Biochemist: The target is a TusA family sulfurtransferase from Vibrio, and the binder is an 84-residue minibinder.

Target sequence: MAIQTLDLCQERCPMSLLLVKRSFKPLGLDEQLHVQLTDESSIRDILNYLMMQNADVDCSKAGNVTTLTVSKQENL

Starting binder: SSDDDDLIDEALELLKKISDYVYNAKDNGKEITKKEVKKLAGKAIKEILDLIKKYGNVSPEAVKEVLDLLKDFIKWLYDFVKDS

The predicted pose of the binder on its target:
Amino acid sequence: MAIQTLDLCQERCPMSLLLVKRSFKPLGLDEQLHVQLTDESSIRDILNYLMMQNADVDCSKAGNVTTLTVSKQENL
Amino acid sequence: SSDDDDLIDEALELLKKISDYVYNAKDNGKEITKKEVKKLAGKAIKEILDLIKKYGNVSPEAVKEVLDLLKDFIKWLYDFVKDS
């Protein structure tokens, strides 16, 4: 299981979303993407995008930092 | 290819500069008019197209990805001002 980390704590829309798309699109089925975010509108937009991609997303929060743990599902 | 990645990364940096301009204006209390949004959209389009021309050895998939990013950025630009 390979893990890629994307630190977006300094980013806002639209760049936060575009950077997630950049990393998620080539993500392999045996990989995970960990996204760190603080901007609430970015989190909402990114979760919406990932839901539309039928991705598996786990959301955890520590202080003001939200971590999304993202993986691709089999193509069903 | 490394040219594909360079193209996409440079496109993202270009779009970031425009988004930073928009946020800096809003953070300083300056209104961005619909006319200025149209100008910024035209600037983004022109600069992205020039960037694609600069890279003579990139795949069609990389070009499509950059154009999709541009499309999303343009949508944000118009929606951002509309919601202000």

What is the site like?

Structural biologist: It is a target loop bearing R12 and C13, followed by a helix with nonpolar P14, M15 and L18 and basic K21, R22 and K25. The binder faces it with helices 1 and 3. Every structure and every effect on binding here is computed, not measured. Each variant is built on the best design so far, the template, and compared with it.

Biochemist: Binder D9 forms a salt bridge with target R22, while binder Y23 rests against target R12 and hydrogen-bonds to the C13 backbone. Is D9→Y with Y23→I something I'd regret ordering?

Structural biologist: Probably; predicted binding gets far worse. Y9 finds no steady partner, and I23 touches target R12 without the hydrogen bond. Binder D5 also loses its bridge to target R22. Losing polar links at both ends of the site is the likely cost.

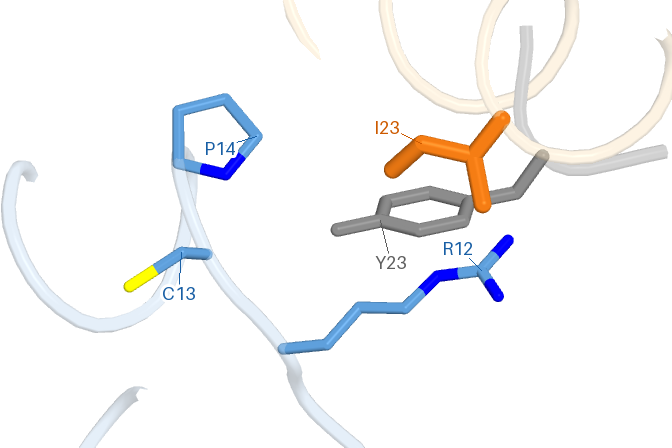
Y23→I beside target R12, C13 and P14, with the old side chain gray, the new one orange and target residues blue. These views use one predicted model apiece and draw its polar contacts as dashes; the text counts only contacts that most of the models share.

Biochemist: Binder L12 lies against target M15, L18 and R22, the arginine that binder D9 pairs with. Quick sanity check on D9→S with L12→E: gain, loss, or wash?

Structural biologist: A large predicted loss. E12 bridges to target R22 and touches M15 and L19, but leaves L18, and binder positions 5 and 9 lose their bridges. One new ion pair probably cannot repay those losses and a charge among nonpolar residues.

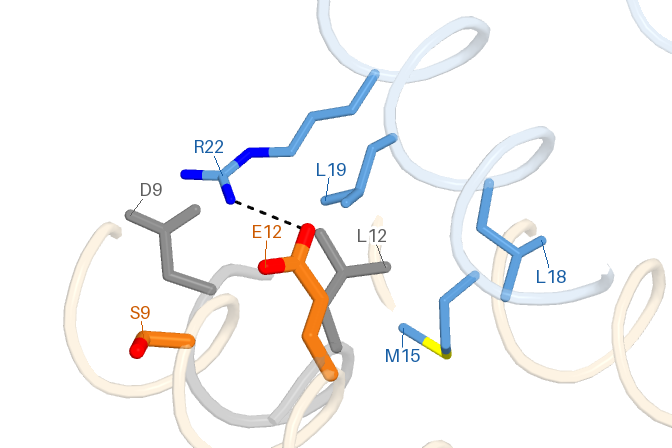
L12→E and D9→S with target M15, L18, L19 and R22.

Biochemist: Binder K26, on helix 1, has no lasting contact with the target. Does the K26→V variant show enhanced affinity over the template?

Structural biologist: No, predicted affinity is comparable. Valine makes no contact either, which probably explains it. The template keeps lysine.

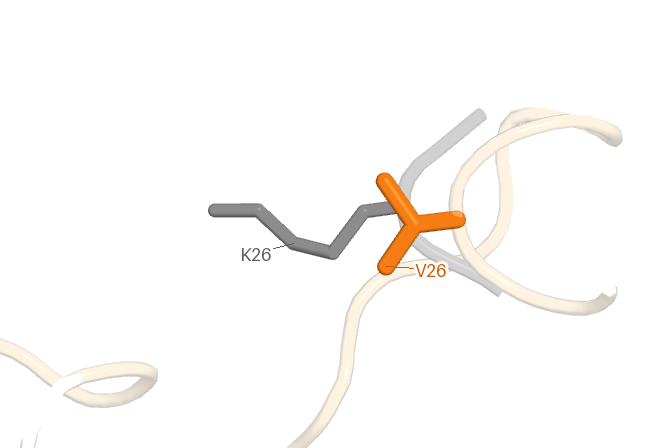
K26→V, with no target residue near enough to draw.

Biochemist: Binder S19 only grazes target P14 and M15, while binder L12 meets target M15, L18 and R22. Characterise the effect of L12→I with S19→W.

Structural biologist: Unfavourable: predicted binding suffers greatly. The binder cannot be placed reliably, so there are no new contacts to interpret. Tryptophan may be too bulky, or isoleucine's branching may fit poorly.

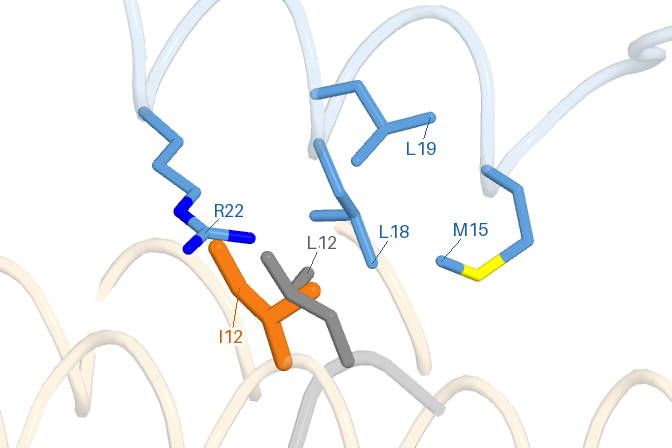
L12→I with target M15, L18, L19 and R22.

Biochemist: At those same positions facing the target helix, if L12→R and S19→M were the only differences from the template, would binding remain the same?

Structural biologist: No, it is predicted to fall sharply, again without a trustworthy arrangement of the complex. Arginine would bring positive charge to a nonpolar patch beside target R22, though the larger residue at binder position 19 could also be responsible.

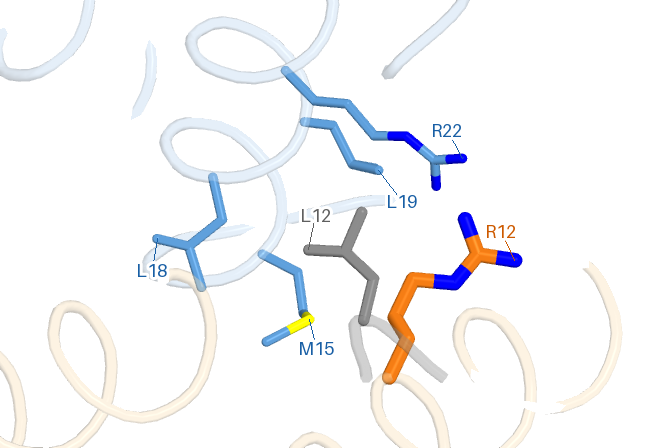
L12→R with target M15, L18, L19 and R22.

Biochemist: Binder I8, on helix 1, leans on target R22. Would I regret ordering I8→V?

Structural biologist: Probably; modelled binding gets worse. V8 still touches target R22, while the bridge from binder D5 disappears. The shorter side chain may support the arginine less well, though the contacts don't settle the cause.

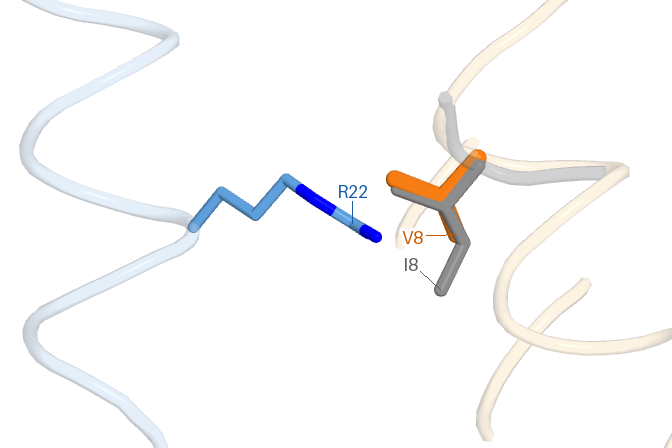
I8→V with target R22.

Biochemist: Binder K16 touches target M15, a helical turn from where binder L12 covers target M15, L18 and R22. L12→T with K16→R: gain, loss, or wash?

Structural biologist: A large computed loss. R16 keeps target M15 and adds a salt bridge to E11. T12 hydrogen-bonds to target R22 but gives up M15 and L18, and binder F73 also leaves target L18. I suspect the lost nonpolar packing outweighs the new polar links, though neither substitution is isolated.

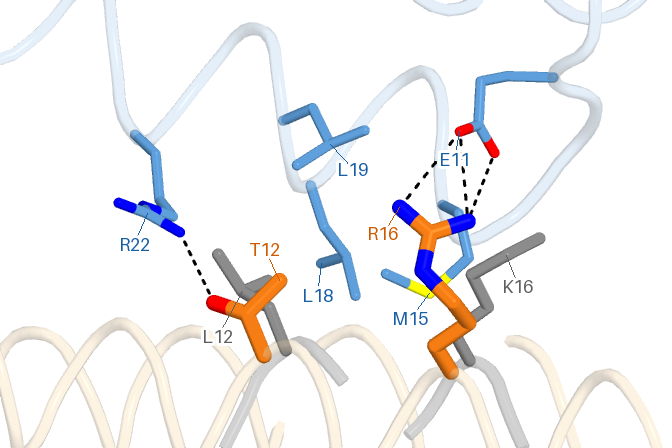
L12→T and K16→R with target E11, M15, L18, L19 and R22.

Biochemist: Binder D5 pairs with target R22, and binder F73, on helix 3, sits against target P14 and L18. Does D5→I with F73→Y enhance affinity?

Structural biologist: No, predicted affinity is greatly diminished. I5 has no steady contact, and Y73 retains only target P14. The added hydroxyl may suit this nonpolar spot poorly, but its effect can't be separated from the change at binder position 5.

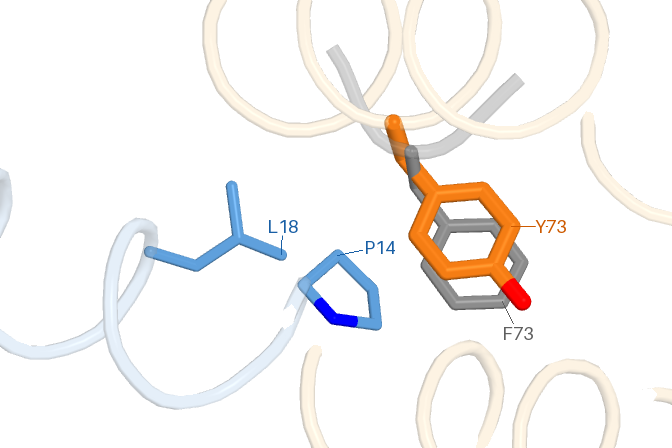
F73→Y with target P14 and L18.

Biochemist: Binder D72, on helix 3, makes a salt bridge with target K21. Characterise the effect of D72→T.

Structural biologist: Favourable: predicted binding improves, and this becomes the template. T72 hydrogen-bonds to target K21 and nestles against L17 and L18. Binder D68 takes over the salt bridge, and binder S19 settles against target P14. Threonine seems to suit this boundary, offering a hydroxyl to the lysine and a methyl to the leucines.

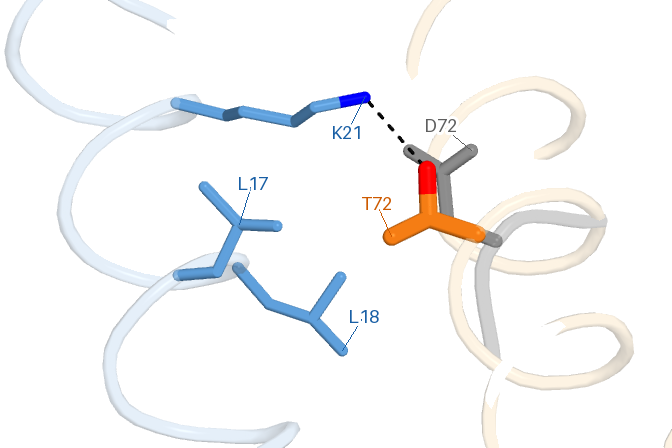
D72→T with target L17, L18 and K21.

Biochemist: Binder K46, on helix 2, has no regular partner on the target. If K46→R were the only difference, would binding remain the same?

Structural biologist: Yes, it is expected to stay about the same. Arginine keeps the charge and also stays off the interface, so presumably little changes. It isn't carried forward.

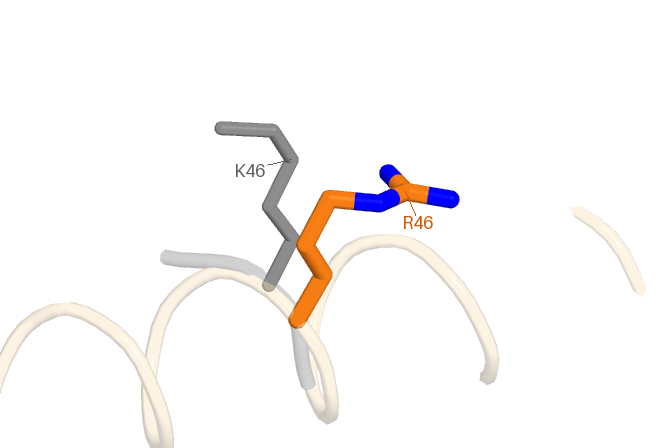
K46→R, with no target residue close enough to show.

Biochemist: Binder K16 touches target M15, and binder E65, on helix 3, touches target K25. Is K16→R with E65→L an order I'd regret?

Structural biologist: No, it improves predicted binding, and both substitutions join the template. R16 bridges to target E11 while keeping M15, and L65 lies along target R22 and K25, probably on their hydrocarbon stems. Binder L12 also reaches target L19. Either substitution could supply the gain. Binder D5 loses its bridge here too, so that link looks dispensable, and L12→T now seems the likelier culprit in the earlier pairing with K16→R.

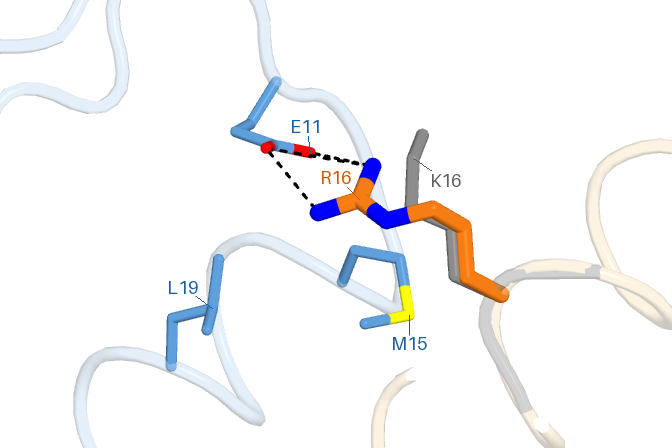
K16→R with target E11, M15 and L19.

Biochemist: Binder D9 still pairs with target R22. Quick check on D9→E: gain, loss, or wash?

Structural biologist: A predicted wash. E9 makes the same salt bridge, suggesting that charge matters more here than length. D9 stays.

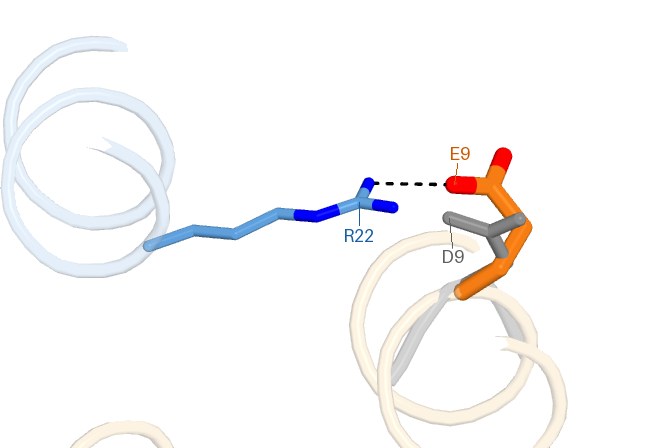
D9→E with target R22.

Biochemist: Binder Y23 contacts target R12 and the C13 backbone, whereas binder Y55 is in a loop off the interface. Does Y23→N with Y55→F show enhanced affinity?

Structural biologist: No, computed affinity is comparable, and neither is kept. N23 preserves both the packing and the backbone hydrogen bond, binder D27 picks up a bridge to target R12, and F55 stays uninvolved. The ring at binder position 23 appears optional if the hydrogen bond survives.

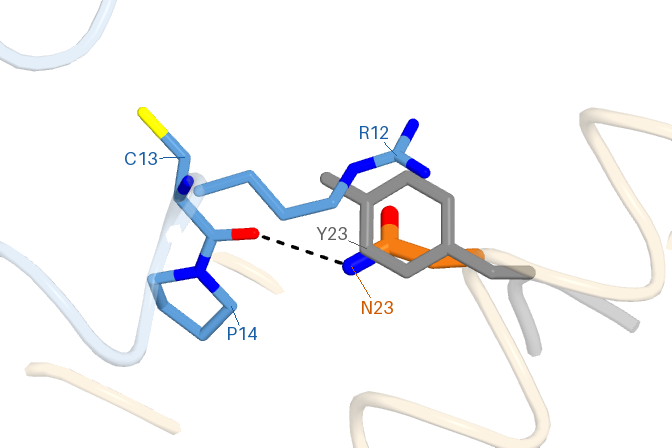
Y23→N with target R12, C13 and P14.

Biochemist: Binder S19 meets target P14, and binder W76, on helix 3, covers target C13 and P14. Characterise S19→V with W76→L.

Structural biologist: Unfavourable: modelled binding suffers badly. V19 touches target P14 and M15, and L76 touches target P14 and L17 but not C13. Despite some gains along helix 3, binder L12 loses target M15, L18 and L19. Extra bulk at 19 or the missing ring at 76 may shift the binder enough to lift that leucine away.

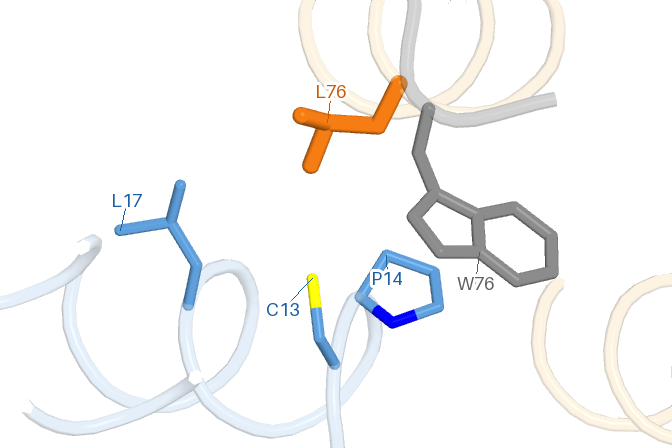
W76→L with target C13, P14 and L17.

Biochemist: Binder G56 sits in a loop without steady target contact. With G56→P as the only difference, would binding remain the same?

Structural biologist: Yes, roughly, in the prediction. Proline doesn't engage the target either, and the loop apparently tolerates its rigidity. The template is unchanged.

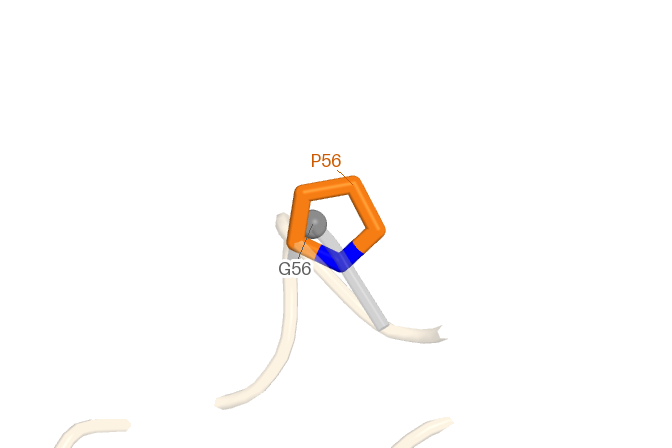
G56→P, with no target residue within drawing range.

Biochemist: Binder R16 engages target E11 and M15, and binder Y23 engages target R12 and C13. Would I regret R16→M with Y23→W?

Structural biologist: Probably; predicted binding gets far worse. The binder docks differently, with M16 against target P14, M15 and L18, and W23 without a steady partner. The lost salt bridge and backbone hydrogen bond may have helped keep helix 1 aligned with the target loop.

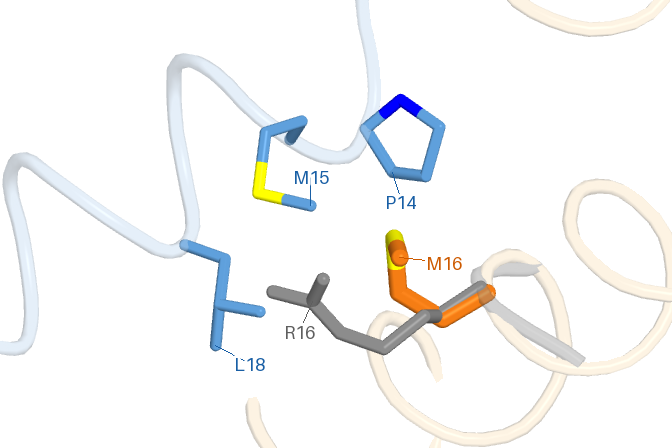
R16→M with target P14, M15 and L18, the old binder overlaid on the new pose.

Biochemist: Binder T72 touches target L17 and L18 and hydrogen-bonds to K21. T72→L: gain, loss, or wash?

Structural biologist: A predicted loss. Leucine touches the same residues but cannot make the hydrogen bond, and binder L12 slips off target L19. This spot seems to prefer a small, partly polar side chain to more hydrocarbon.

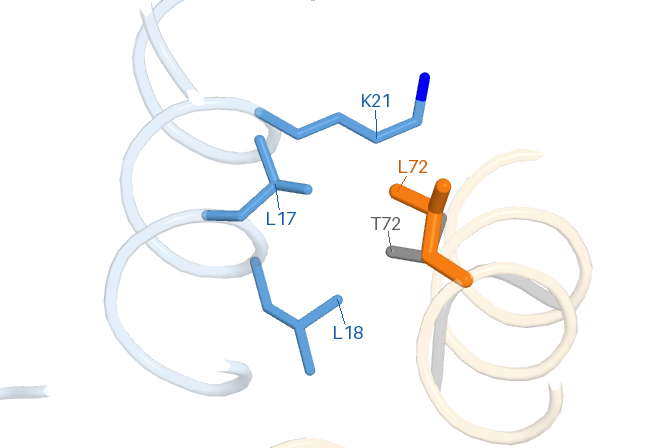
T72→L with target L17, L18 and K21.

Biochemist: Binder K26 still lacks a target partner. Does K26→V enhance affinity on the present template?

Structural biologist: No, predicted affinity is again comparable, presumably because valine still doesn't engage the target. It isn't adopted.

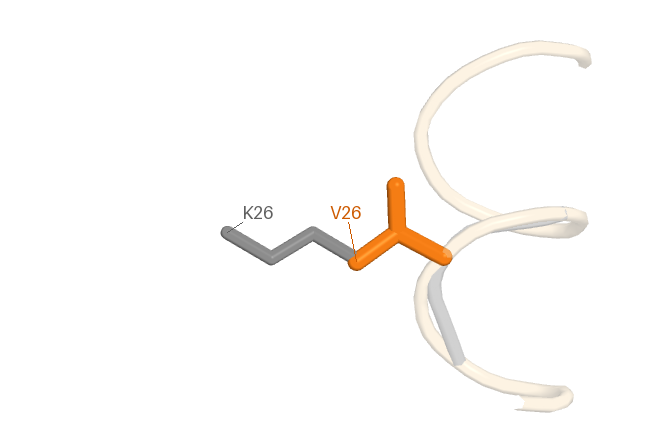
K26→V, with no target residue close enough to appear.

Biochemist: Which design comes out best overall?

Structural biologist: The one carrying K16→R, E65→L and D72→T. It is predicted to bind better than the start, and its interface is modelled with confidence.

Final binder: SSDDDDLIDEALELLRKISDYVYNAKDNGKEITKKEVKKLAGKAIKEILDLIKKYGNVSPEAVKLVLDLLKTFIKWLYDFVKDS

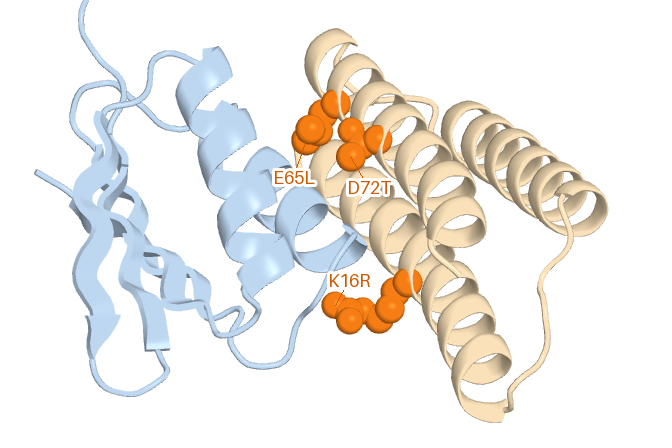
The final complex, with the target pale blue, the binder pale orange and the side chains changed by K16→R, E65→L and D72→T as orange spheres.

Biochemist: So what does this target want from a binder?

Structural biologist: The predictions favor a nonpolar centre with polar partners around it. Binder L12 covers target M15, L18 and L19, with binder L15 and L69 also on target L18, while binder F73, W76 and a small S19 gather around target P14.

At the target loop, they favor a hydrogen-bonding side chain at binder position 23, tyrosine or asparagine, for the target C13 backbone. At the basic end, target R22 suits isoleucine at binder position 8 and either acid at 9, while binder D68 pairs with target K21 and K25. Threonine at binder position 72 does better than aspartate or leucine. Binder R16, reaching target E11, and binder L65, lying along target R22 and K25, are favored as a pair.

They argue against shortening binder I8 and, less certainly because these came in paired substitutions, against polar or charged residues at 12, bulk at 19, losing the acid at 9 or the hydrogen bond at 23, and replacing the aromatics at 73 and 76. The substitutions away from the interface offer no predicted gain.